# Minibinder edits against a CARDB protein from Halogranum

This site on the CARDB protein from Halogranum poses a problem of mixed chemistry. Its strands offer backbone hydrogen bonds and hydrophobic side chains, but acidic residues lie among them, and a carboxylate is costly to remove from water without a polar partner. A binder has to cover the nonpolar surface while accommodating those charges.

Target sequence, which may be one domain of the protein: MTAEVKVSEFDYGESDDGKLRVTATVRNETDEPTTVTLIANVTAGKGEKKQELDRSERFEIDDGSSADASFTFDVPYTRFERNGSLDLEVHSERQ

Starting minibinder, 64 residues: QRFRLPRNRSYRVIIEVLRPVIAEEADGRRRRYRIIRIIIVDSSGRRVILYYLRRNGERIRLDV

Every structure and binding outcome described here comes from computational prediction, with nothing measured. At the start, binder Y11, V13, I15 and V17 pair backbone to backbone with target V90, L88, L86 and G84. Each design is made from the baseline, the best design so far, and compared with it. Edits always name binder residues.

Design 1. The edits are I36R+R54K. Binder I36, on strand 2, only grazes target Y12. Binder R54, on strand 3, forms a salt bridge with target D11, lies against target Y12 and hydrogen bonds to its backbone. The design ranks worse, and the baseline stays. No reliable bound arrangement emerges, so the new contacts are unknown, and the effects of the two edits cannot be separated.

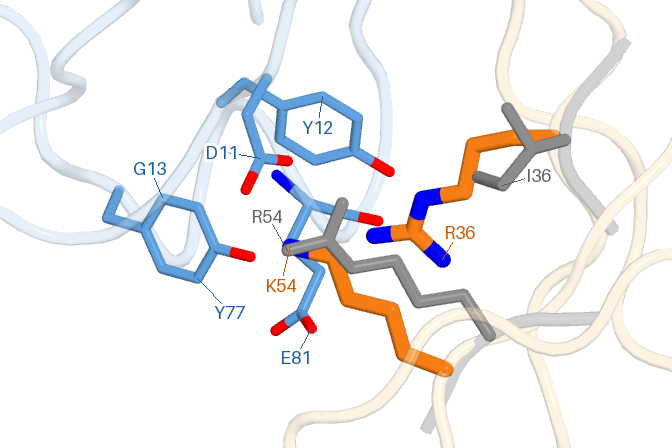
I36R+R54K laid onto the baseline's pose, with old side chains in gray, new ones in orange and target D11, Y12, Y77 and E81 in blue. Throughout, dashed lines are the polar contacts of just the one model drawn; the text counts only contacts that most of the models share.

Design 2. R7E reverses the charge of a loop residue that has a backbone hydrogen bond with target K6. Predicted binding is about the same, and the edit is not kept. Binder E7 retains that bond and adds a salt bridge to target K6, while binder R9 gains one with target E4. The new glutamate also sits near target E29, and repulsion there may offset the gains.

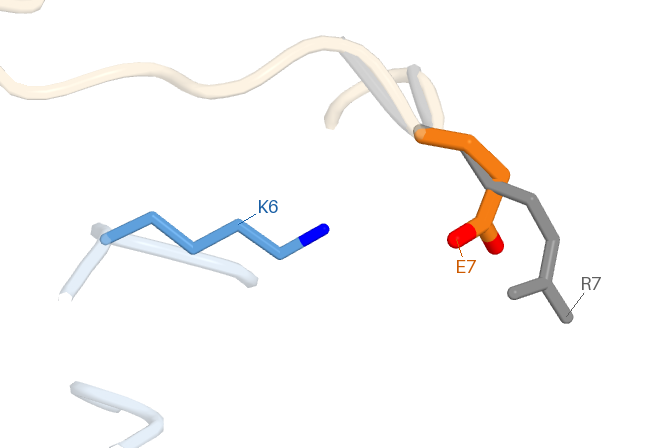
R7E beside target K6.

Design 3. R12W replaces a strand 1 arginine that rests against target D87 and E89 and forms salt bridges with both. The design ranks about level with the baseline, which stays. The tryptophan lies against target E89, and the binder shifts. Binder S10 and Y11 gain contacts, while binder R2 loses its bonds to target E9 and T25 and binder F3 loses its backbone pairing with target F10. These changes plausibly cancel.

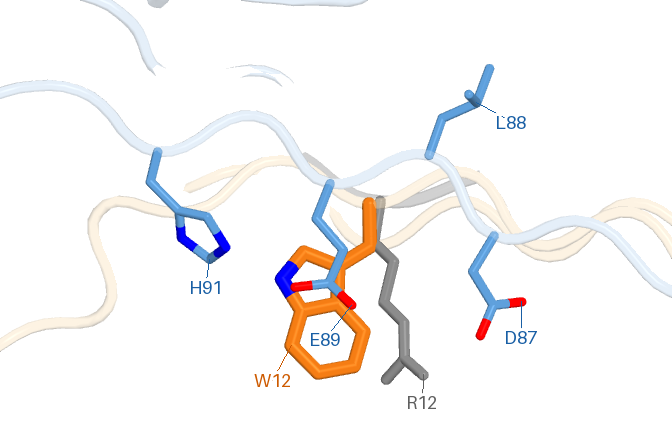
R12W with target D87, L88, E89 and H91.

Design 4. R12Y+S43N changes the same salt-bridging arginine together with a loop serine that hydrogen bonds to target E4. The pair comes out behind in the prediction and is dropped. The binder cannot be placed with confidence, and this design alone does not show which edit is responsible.

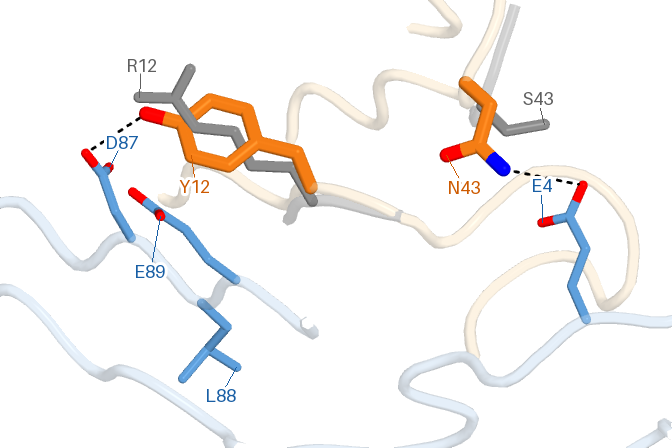
R12Y+S43N with target E4, D87, L88 and E89.

Design 5. R12Y alone removes the arginine that pairs with target D87 and E89. Predicted binding is weaker, so binder R12 stays. The placement is again uncertain, which shows that the tyrosine is enough to cause a setback without S43N. Lost salt bridges are an incomplete explanation, since tryptophan also gives them up and holds level.

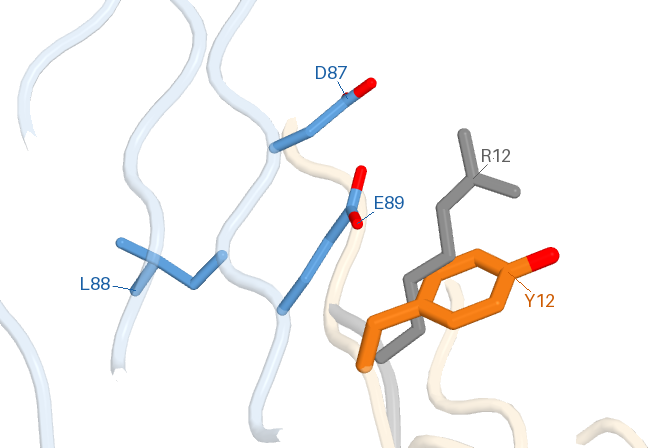
R12Y with target D87, L88 and E89.

Design 6. I38V trims a carbon from a strand 2 side chain that sits against target F10. The design ranks better and becomes the baseline. Valine still touches target F10, while binder R2 loses its bonds to target E9 and T25. No added contact explains the gain, though the smaller branched side chain may fit more easily against the ring.

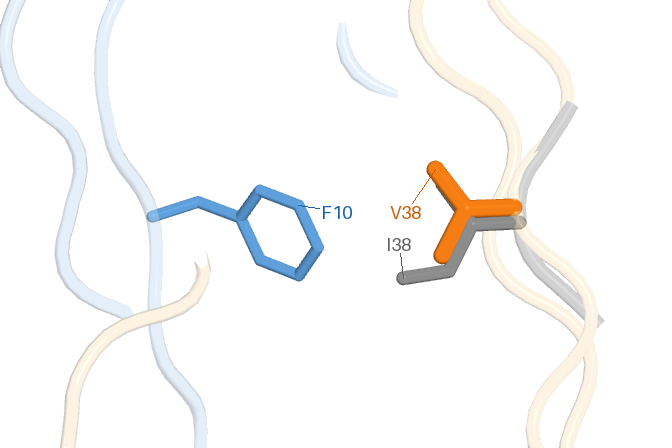
I38V beside target F10.

Design 7. V17E puts a charge on strand 1, where valine contacts target F80 and E81 and pairs with the backbone of target G84. It comes out behind in the prediction and is not kept. Glutamate preserves the pairing and the contact with target E81 and hydrogen bonds to target Y12, but loses target F80. Binder R34 and R59 gain salt bridges, while binder R54 loses its bridge to target D11. Trading nonpolar packing for an acid beside another acid is the likely cost.

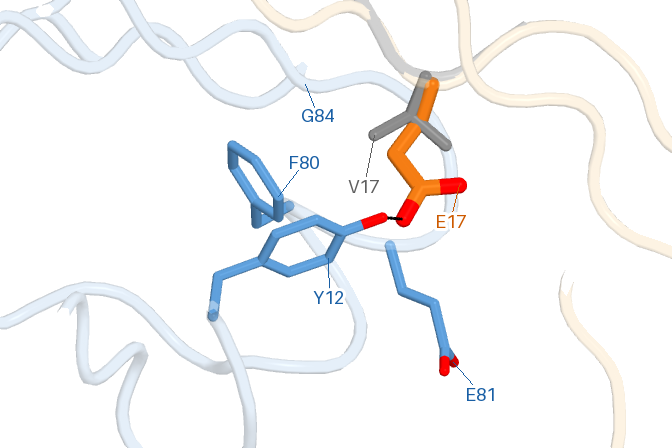
V17E with target Y12, F80, E81 and G84.

Design 8. V13Y+R54W introduces two aromatic side chains. Binder V13, on strand 1, touches target V7 and F10 and pairs with target L88, while binder R54 engages target D11 and Y12. Predicted binding is weaker, and neither edit is carried forward. The binder shifts, with its new tyrosine keeping the pairing and contacting target K6, V7 and L88. The tryptophan lies across target F10, D11 and Y12 without the arginine's polar bonds. Added bulk or those missing bonds could be at fault, but neither edit is isolated.

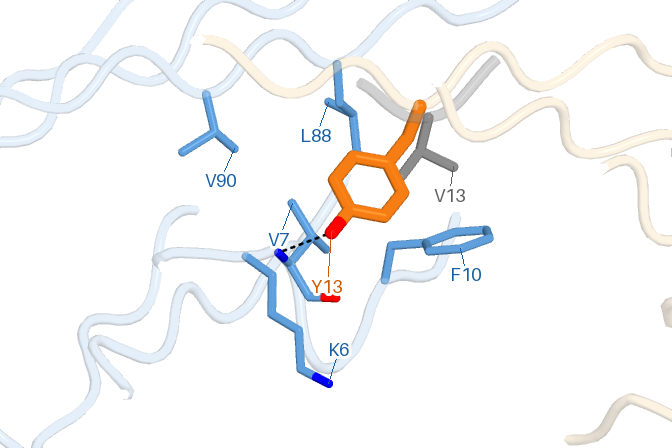
V13Y with target K6, V7, F10, L88 and V90.

Design 9. R54N puts a short, neutral amide in place of the arginine that bonds to target D11 and the backbone of target Y12. The design ranks worse, leaving the baseline unchanged. Asparagine makes only a hydrogen bond to target Y12, and binder R59 takes up a salt bridge with target D11. The amide probably cannot engage both target residues as the arginine does.

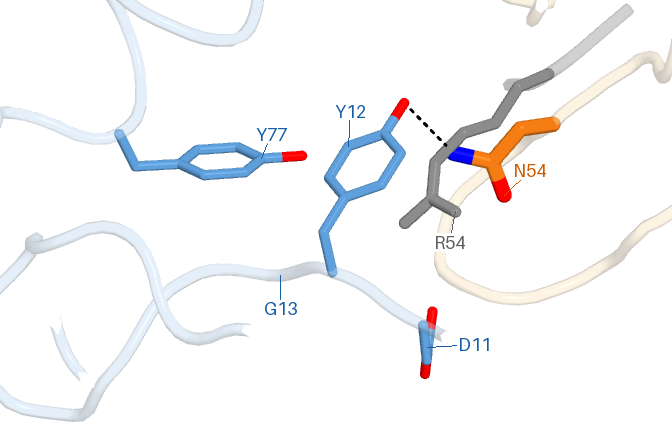
R54N with target D11, Y12, G13 and Y77.

Design 10. I15A shortens a strand 1 residue nestled against target F10, L86 and L88. Predicted binding is essentially unchanged, and the baseline keeps isoleucine. Alanine still touches target F10 and pairs with the backbone of target L86. Binder I14 gains contact with target D87, and binder V17 loses contact with target E81. The backbone pairing may matter more here than side-chain size.

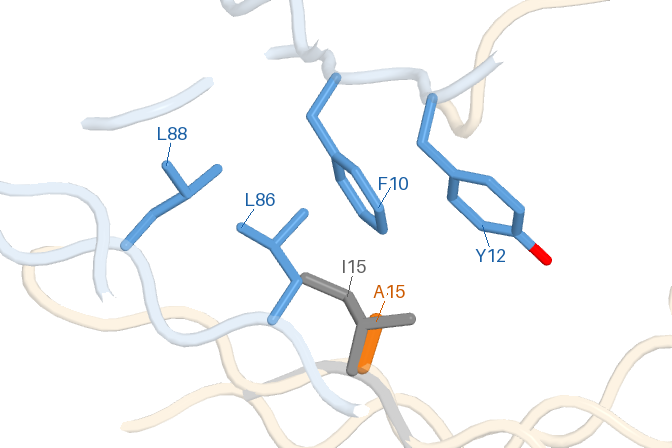
I15A with target F10, Y12, L86 and L88.

Design 11. R54V exchanges the arginine that contacts target D11 and Y12 for a small hydrophobic residue. This design comes out behind in the prediction and is set aside. Valine makes no lasting contact with the target, probably because it is short and has no polar group. Salt bridges from binder R2 to target E9 and from binder R59 to target D11 apparently do not compensate.

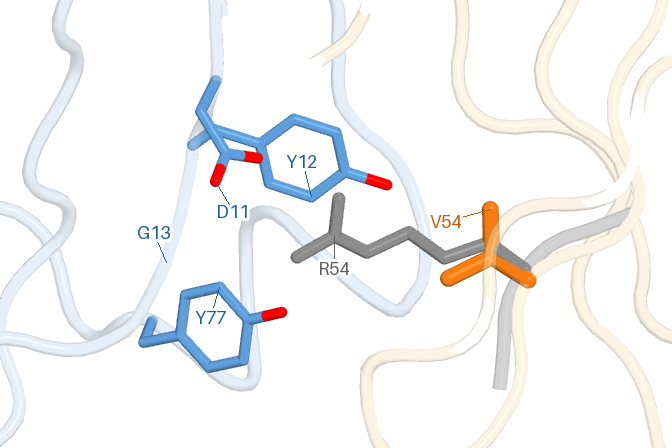
R54V with target D11, Y12, G13 and Y77.

Design 12. R54F places a nonpolar ring where arginine bonds to target D11 and Y12. It ranks worse, and the baseline holds. Phenylalanine only brushes target Y12. The binder gains some polar contacts elsewhere, but its V17 and V38 lose their packing with target E81 and F10, respectively. A ring without hydrogen-bonding groups seems poorly suited to this spot.

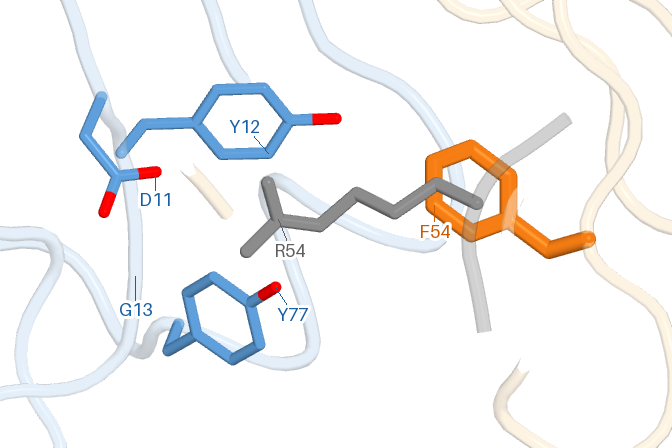
R54F with target D11, Y12, G13 and Y77.

Design 13. I14M alters a strand 1 residue in marginal contact with target L86 and D87. Predicted binding is weaker, so the edit is dropped. Methionine settles against target D87, which does not explain the result. One possibility is that the beta-branched isoleucine better supports the strand that pairs with the target.

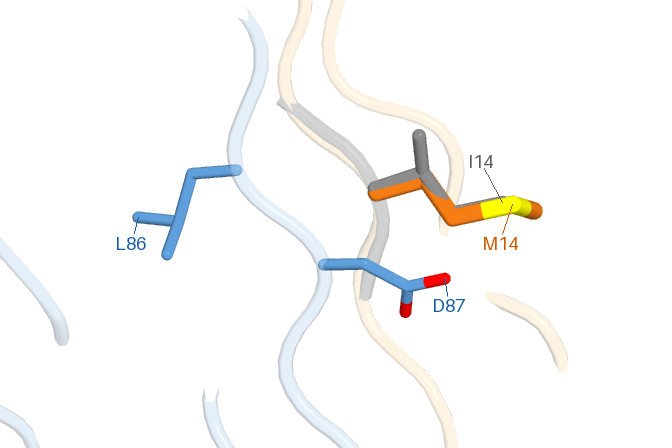
I14M beside target L86 and D87.

Design 14. R54H substitutes an imidazole ring for the arginine side chain that bridges to target D11 and contacts target Y12. The design comes out ahead in the prediction and becomes the baseline, carrying I38V+R54H. Histidine hydrogen bonds to target D11 and Y12, including the Y12 backbone, and also packs against that tyrosine. Asparagine, valine and phenylalanine all lack this combination, which suggests that polar bonds to both residues, together with packing, matter more than a full positive charge.

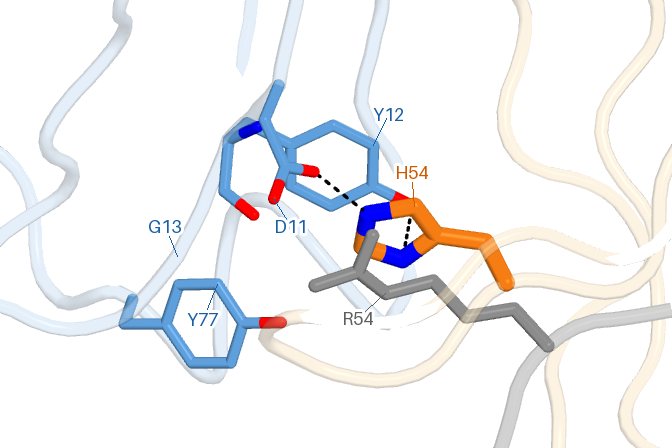
R54H with target D11, Y12, G13 and Y77.

Design 15. V38W greatly enlarges the strand 2 residue that touches target F10. Predicted binding is far weaker, and valine stays. Tryptophan still contacts target F10, but binder R59 no longer does. Crowding is the likely reason, consistent with valine also outranking the larger isoleucine here.

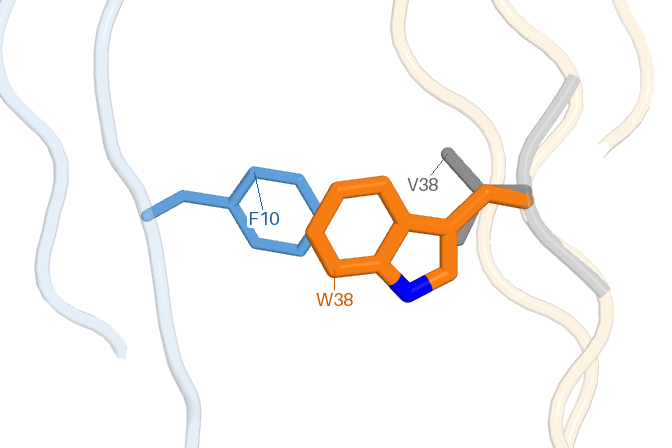
V38W beside target F10.

Design 16. R4I changes a loop arginine that has no persistent target contact in the current baseline. The design ranks worse and is not kept. Isoleucine makes no stable contact either, while binder R59 loses its salt bridge to target E9 and its packing with target F10. The effect is probably indirect, perhaps through loop shape or reduced positive charge near an acidic target.

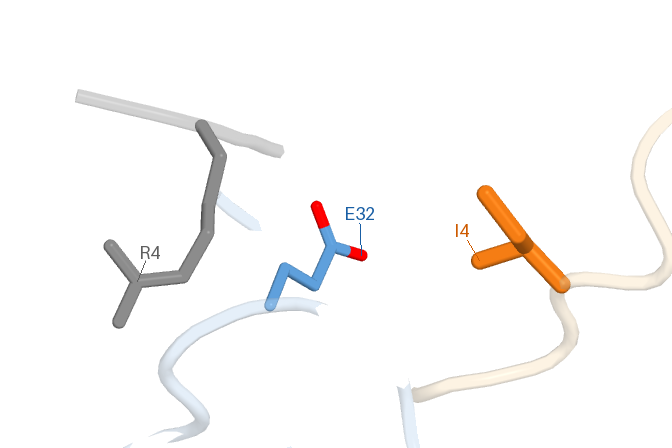
R4I with target E32, with the baseline binder laid onto the new pose.

Design 17. L5Q+S10G edits two loop positions. Binder L5 has no lasting target contact in this baseline, and binder S10 hydrogen bonds to target H91. Predicted binding is stronger, and both edits enter the baseline. The glutamine makes no steady contact, and the glycine only skims target V90. Binder Y11, V13 and S43 gain packing with target V90, L88 and E4, respectively, while binder R9 loses its pairing with target S92 and binder R59 its bridge to target E9. A more flexible, more polar loop may let the adjoining strand settle, but neither edit can be credited alone.

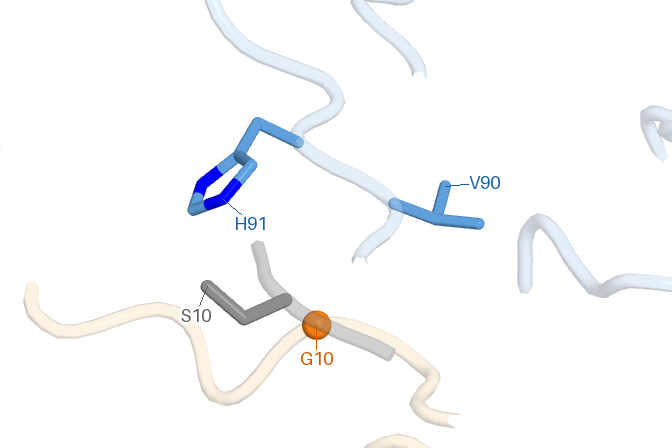
S10G with target V90 and H91.

The best design overall is design 17, which carries L5Q+S10G+I38V+R54H. It ranks far better than the start, and its interface is predicted with confidence.

Final sequence: QRFRQPRNRGYRVIIEVLRPVIAEEADGRRRRYRIIRVIIVDSSGRRVILYYLHRNGERIRLDV

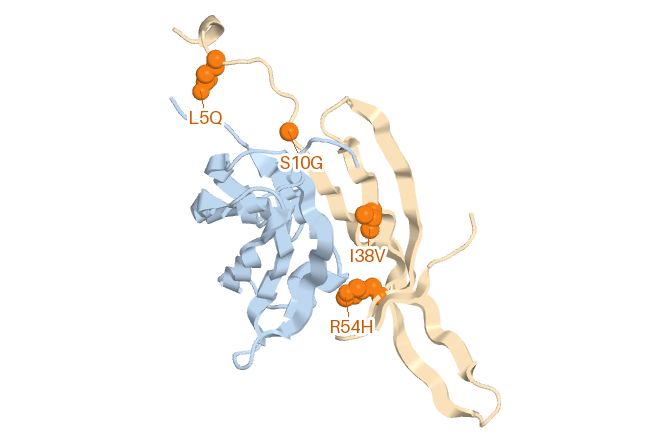
The final complex, with the target in pale blue, the binder in pale orange and the side chains that differ from the start as orange spheres.

The predictions favor a binder that pairs its backbone with the target strand from G84 to V90, using binder Y11, V13, I15 and V17. Their largely nonpolar side chains cover target V7, F10, F80, L86, L88 and V90. Binder position 17 does better with valine than glutamate, while position 15 tolerates alanine. At binder position 12, arginine supplies a salt bridge to target D87, and tryptophan ranks about as well.

Beside that strand, the predictions favor a small hydrophobic residue at binder position 38, against target F10. At binder position 54 they favor a side chain that bonds to both target D11 and the Y12 backbone while packing against that tyrosine, with histidine the best of those tried. In the binder, they weigh most heavily against tryptophan at position 38, and also against asparagine, valine or phenylalanine at 54, tyrosine at 12, methionine at 14 and isoleucine at 4.